# Reshaping a nanobody interface with ribosomal protein S17

The starting design was a nanobody of 121 residues, placed against the 30S ribosomal protein S17 from Rhizoctonia solani. Residues are numbered sequentially along each chain, not by an antibody scheme.

Target sequence: MPPLILKGIVTKAGFMQKTATVTVTRMVEHPHAHKVIASSKKYLVHDPRNELKTGDECNIQNCPPVSARKRFKLLSIVKKARSSGTPVAVGQPASPA

Starting nanobody: QVQLVESGGGLVQAGGSLRLSCTASGYTGPFEIMAWYRQAPGKERELVAAIAIDGSTNYADSVKGRFTISRDNTKNTVSLQMDSLKPEDTAVYYCNADRYDDETYTLDEFWGQGTQVTVSS

Every structure and outcome here reflects a model's prediction of the interface, not a laboratory measurement.

The nanobody's CDR3 lay along a target strand, where binder L107 made a backbone hydrogen bond with target K42 and rested against T21 and L44. Binder D98 and E109 formed salt bridges with target K12 and K42, while binder E32, Y100 and Y105 met the target loop bearing R69 and R71. CDR2, helped by I33 of CDR1, covered the target loop containing F15 and M16.

## Trial 1: E32D

Modeling of E32D placed it below the starting design in predicted binding. In CDR1, the glutamate had both paired with target R69 and leaned on target L44. Aspartate kept the salt bridge and lay against R69, but lost L44. The shorter side chain probably gave up useful nonpolar contact, and the replacement was dropped.

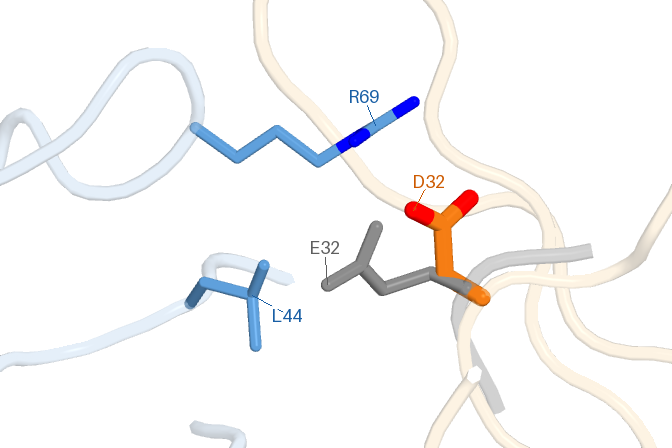
E32D beside target L44 and R69, with the old side chain gray, the new one orange and target residues blue. In every panel, a dashed line is a polar contact in that particular model; the text follows the consensus of the predictions, so the two can differ.

## Trial 2: I33L

With I33L on the binder, predicted affinity decreased relative to the running best, still the starting design. Both isomers touched target K12 and F15, so the contacts did not explain the loss. Moving the branch away from the β-carbon may have made a poorer fit.

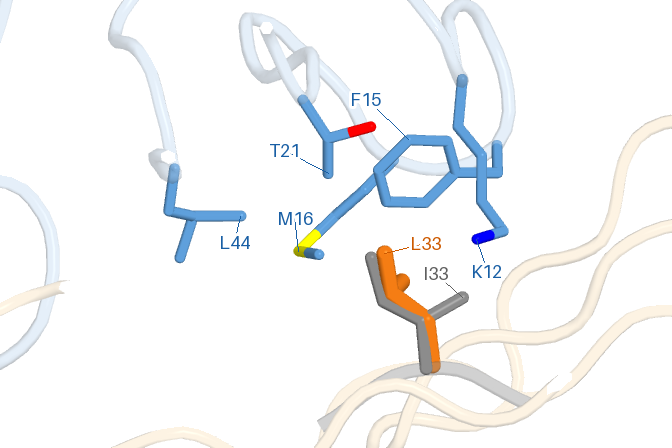
I33L with target K12, F15, M16, T21 and L44.

## Trial 3: T57K

When introduced into this binder, T57K had little predicted effect on binding. The CDR2 threonine had only grazed target G14 and F15. The lysine variant made a backbone hydrogen bond with F15, which does not use the charged side chain and brought no clear benefit. The threonine stayed.

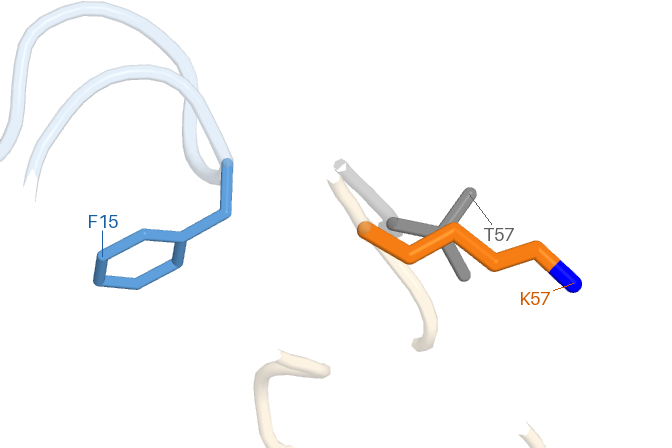
T57K next to target F15.

## Trial 4: L107Y

Computed against the running best, L107Y was strongly negative for binding. The leucine had fitted against target T21, K42 and L44 while pairing its backbone with K42. With tyrosine, the model could not place the nanobody reliably. A large, rigid ring probably could not occupy that space while preserving the backbone pairing.

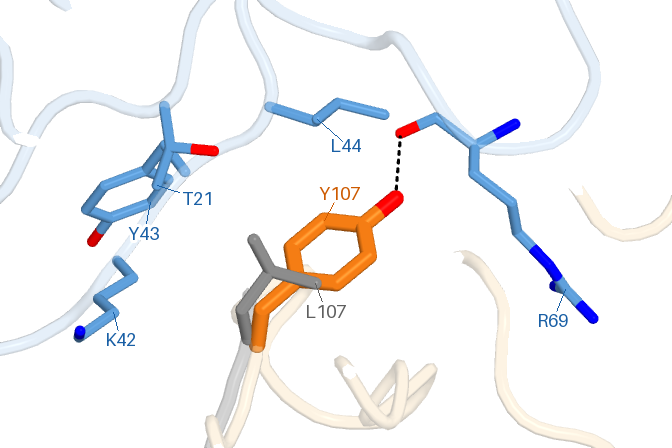
L107Y with target T21, K42, Y43, L44 and R69.

## Trial 5: N58L

When N58L was modeled, the complex was stabilized. The CDR2 asparagine had hydrogen-bonded to the backbone of target A13 and touched G14 and F15; leucine kept only F15. The nanobody also moved: binder Y37 gained a hydrogen bond to target K12, and binder S56 reached F15 as I33 left it.

A nonpolar neighbor plausibly suited the phenylalanine ring, though the repositioning may have mattered as much. This variant became the running best.

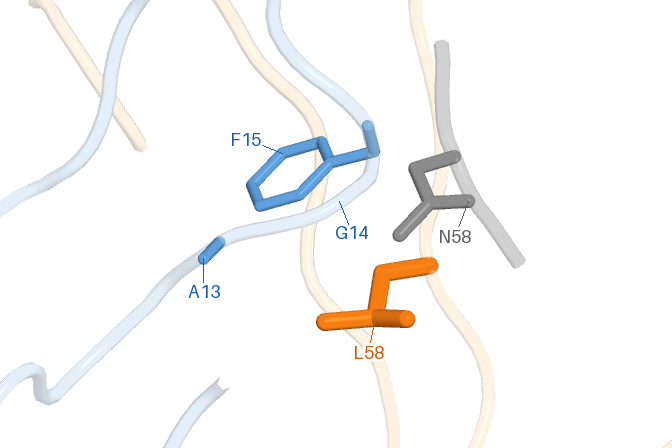
N58L beside target A13, G14 and F15.

## Trial 6: A52V+T57L+T106K+E109L

The prediction for A52V+T57L+T106K+E109L fell far below the running best, and no dependable binding arrangement emerged. Binder A52 had nestled against target F15 and M16, T57 had brushed F15, and T106 had lain against target K41 and Y43. Binder E109 had paired with target K42.

Removing that acid and adding a lysine near K41 could both be unfavorable on so basic a strand, but no single replacement could be blamed.

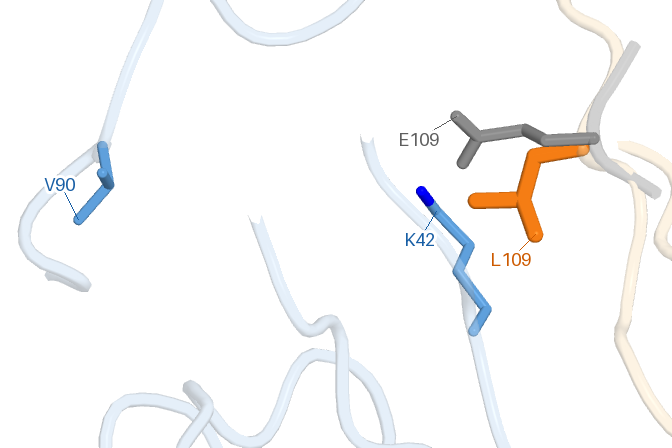
E109L with target K42 and V90.

## Trial 7: I53W+D98S+L107Y+E109D

For I53W+D98S+L107Y+E109D, predicted affinity dropped sharply, and the nanobody's position became uncertain. L107Y had done as much alone and may have been sufficient here. In addition, D98S removed an acid paired with target K12 and K42, E109D shortened another partner of K42, and I53W added bulk where the binder had just skimmed target R69.

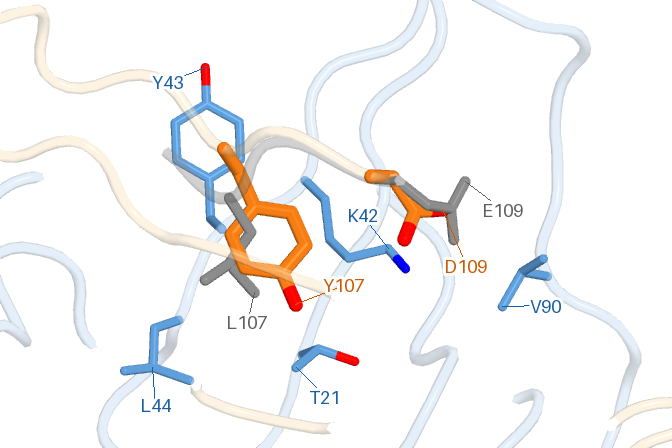
L107Y and E109D, laid onto the earlier design's pose, with target T21, K42, Y43, L44 and V90.

## Trial 8: E32Y+L58K+Y100F+E103R

Introduced together, E32Y+L58K+Y100F+E103R improved predicted binding. Binder Y32 gave up the salt bridge to target R69 but lay against both R69 and L44. Binder F100 lost the tyrosine's hydrogen bond to the R69 backbone, kept contact with that residue and added L44. Binder K58 stayed on target F15 and restored the hydrogen bond to the A13 backbone. Position 103 had no lasting target contact before or after.

As the nanobody resettled, its Y105 gained target R69 and its W111 reached target P96, while Y37 lost its hydrogen bond to K12. Aromatic rings can cover a leucine and lie flat against an arginine, which may explain the gain, although no replacement was isolated. All four were carried forward.

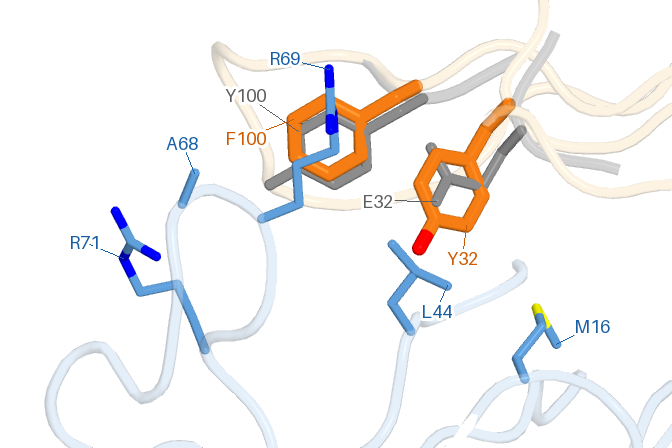
E32Y and Y100F with target M16, L44, A68, R69 and R71.

## Trial 9: P30I

Computed against the running best, P30I was essentially flat for binding. Neither side chain at this CDR1 position held on to the target. Elsewhere, binder Y32 gained target M16 and binder I33 and L47 gained F15, while I33 left K12 and M16 and Y37 left K12. These exchanges apparently balanced out, and the proline was kept.

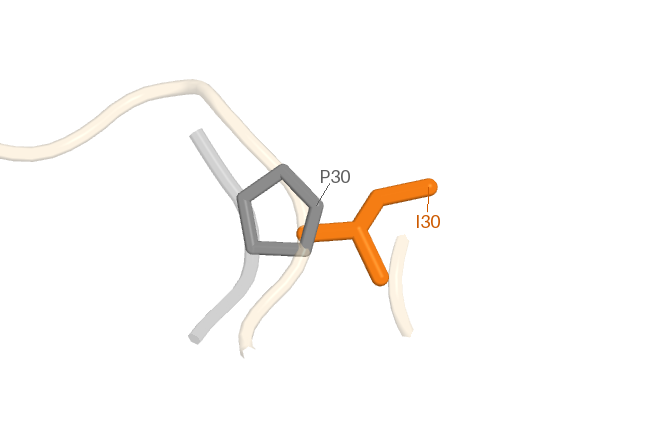
P30I, with no target residue close enough to be drawn.

## Trial 10: T57L+N96G+T106G+L107E

When T57L+N96G+T106G+L107E was modeled, the complex was greatly destabilized and had no well-defined geometry. Binder T57 had been marginal, but the glycines removed the side chains by which N96 hydrogen-bonded to target K12 and T106 touched target Y43. L107E put a charge where leucine had met target T21 and L44. A looser CDR3 and a poorly accommodated carboxylate were both plausible causes.

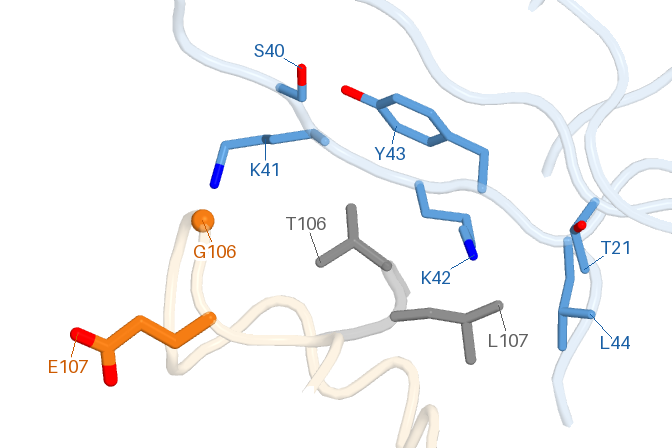
L107E and T106G, laid onto the earlier design's pose, with target T21, S40, K41, K42, Y43 and L44.

## Trial 11: F100R

Modeling placed F100R far below the running best in predicted binding. The phenylalanine had covered target L44 and R69; with arginine, no trustworthy complex was found. The replacement removed a ring and put a positive charge near R69, so lost nonpolar contact and repulsion probably both contributed.

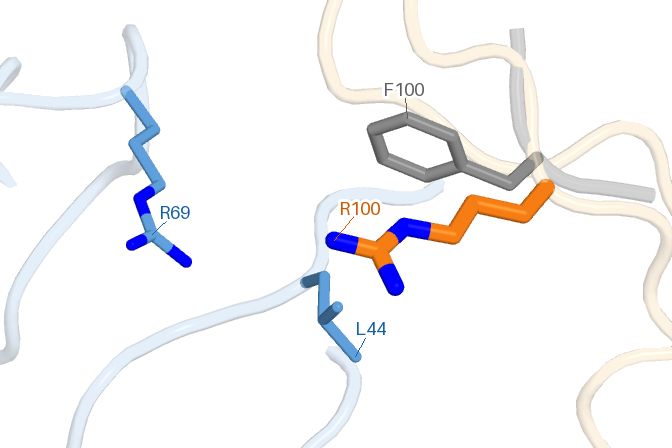
F100R beside target L44 and R69.

## Trial 12: S56G+Y105V+T106L+L107V

With S56G+Y105V+T106L+L107V, predicted affinity decreased. Binder G56 lost the serine's contact with target F15. V105 still touched target R71 but lost the hydrogen bond to it and the contact with R69. L106 added target K41 to Y43, and V107 kept L44 and the backbone pairing with K42 but no longer reached T21.

The nanobody shifted, with the same exchanges around target K12, F15 and M16 as in trial 9. Valine at 107 was thus compatible with a defined complex, though the smaller side chains together seemed to cover too little of the target.

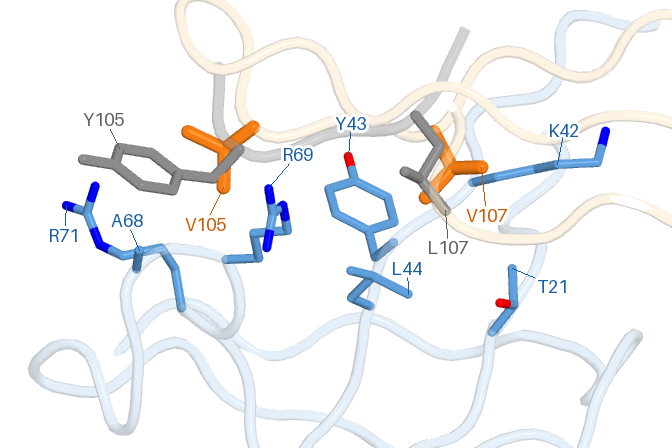
L107V and Y105V with target T21, K42, Y43, L44, A68, R69 and R71.

## Trial 13: L107F

On its own, L107F severely impaired predicted binding. As with tyrosine, the leucine's fit against target T21, K42 and L44 gave way to a complex the model could not settle. Since phenylalanine has no hydroxyl, the ring's size and shape were the likelier problem in both cases.

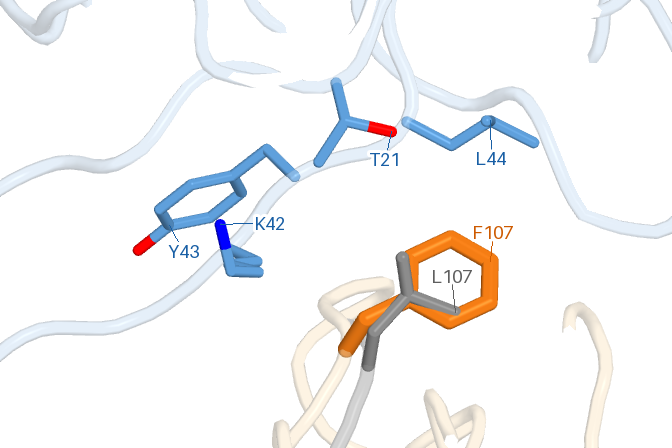
L107F with target T21, K42, Y43 and L44.

## Trial 14: S56K

The computed outcome of S56K was strongly negative for binding. The CDR2 serine had touched target F15, whereas lysine found no consistent partner, and binder I33 picked up F15 instead. So small a change in contacts did not explain so large a loss. A long cationic side chain may have been unwelcome near this basic target.

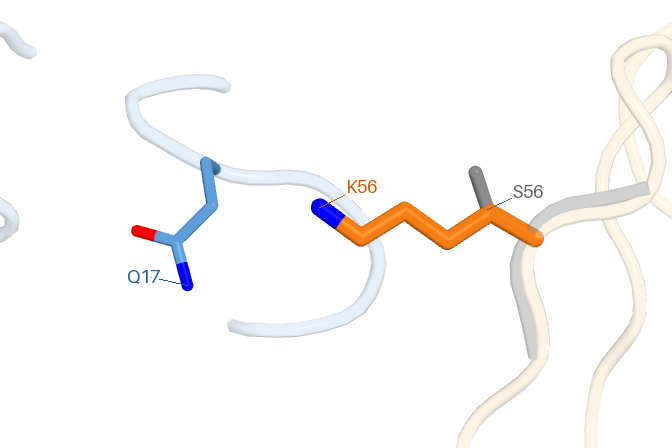
S56K near target Q17, with the old binder laid onto the new pose.

## Trial 15: I33T

When I33T was modeled, the complex was stabilized. The isoleucine had touched target K12 and M16, while threonine sat against F15. The nanobody moved, bringing its Y32 and D54 onto target M16 and framework L47 onto F15. In exchange, binder Y37 lost K12, S56 lost F15 and D98 lost K42.

Threonine keeps the β-branch that leucine lacked in trial 2 and is smaller than isoleucine, which may have let the target loop seat better. Similar rearrangements had appeared without a gain in trials 9 and 12, so the new contacts were at most a partial explanation. This variant became the running best.

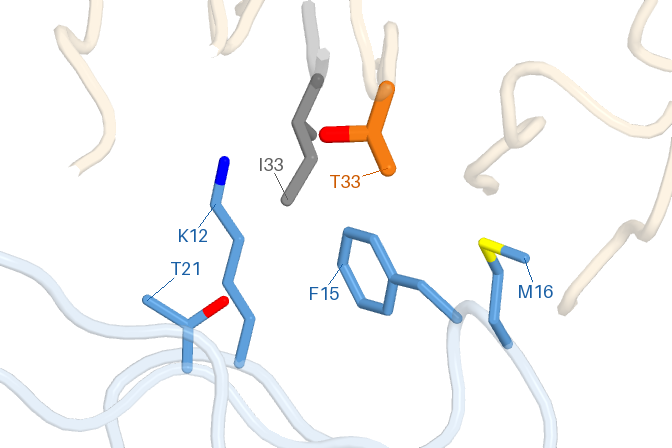
I33T with target K12, F15, M16 and T21.

## Trial 16: A52V+S56R+Y105E+L107E

A52V+S56R+Y105E+L107E came out far below the running best in predicted binding, without a credible docked arrangement. Binder A52 had touched target M16, and S56 had been at the edge of F15. Y105E removed the ring lying against target R69 and R71, and L107E again put a charge by target T21 and L44. Acids might seem suited to this basic surface, but here they displaced close-fitting side chains. Their effects could not be separated from those of the CDR2 replacements.

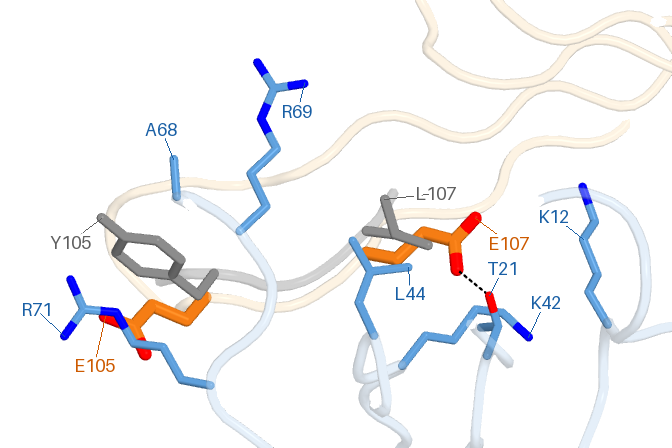
L107E and Y105E with target K12, T21, K42, L44, A68, R69 and R71.

## Trial 17: Y32E+F100L+Y105F+L107F

With Y32E+F100L+Y105F+L107F, predicted affinity fell steeply, and the binding mode was left unresolved. The binder lost the ring at 32 that spanned target M16, L44 and R69, the ring at 100 over L44 and R69, and the hydroxyl at 105 that probably supplied the hydrogen bond to R71. L107F had been very damaging alone, so little could be inferred about the other three.

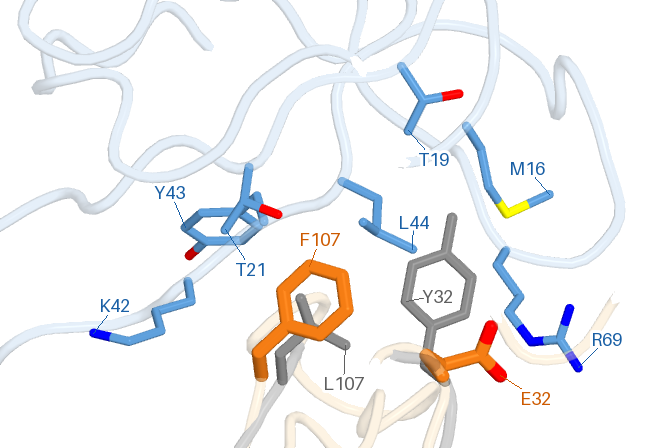
Y32E and L107F, laid onto the earlier design's pose, with target M16, T19, T21, K42, Y43, L44 and R69.

## The best design and what the target favors

The best design overall came from trial 15 and differed from the start by E32Y+I33T+N58K+Y100F+E103R. Its predicted binding was far better than the starting design's, with moderate confidence in the modeled interface.

Final nanobody: QVQLVESGGGLVQAGGSLRLSCTASGYTGPFYTMAWYRQAPGKERELVAAIAIDGSTKYADSVKGRFTISRDNTKNTVSLQMDSLKPEDTAVYYCNADRFDDRTYTLDEFWGQGTQVTVSS

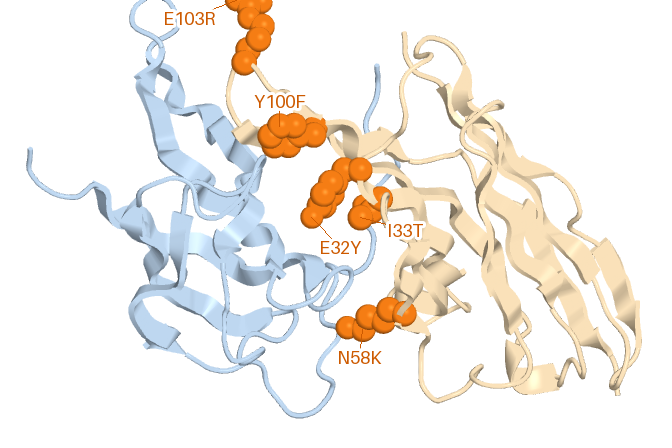
The final complex, with the target pale blue, the binder pale orange and side chains that differ from the start as orange spheres.

Along the target strand, the predictions favored leucine at binder 107, paired by its backbone with target K42 and fitted against T21 and L44, with binder T106 against target Y43. Beside it, binder N96 and the acids D98 and E109 engaged target K12, and E109 also held K42. These three were only ever replaced in combinations, so their individual worth remained uncertain.

Around target L44, R69 and R71, the predictions favored aromatic rings at binder 32, 100 and 105; the original salt bridge to R69 was dispensable. At target F15 and M16, they favored a small, β-branched threonine at binder 33, supported by L47, A50, A52 and D54. Binder 58 did well with leucine, or with a lysine that both touched F15 and bonded to the A13 backbone.

The clearest things to avoid were an aromatic ring at binder 107, arginine at 100 and lysine at 56, followed by aspartate at 32 and leucine at 33. Glutamate at 107 was also suspect, though it was never tested alone.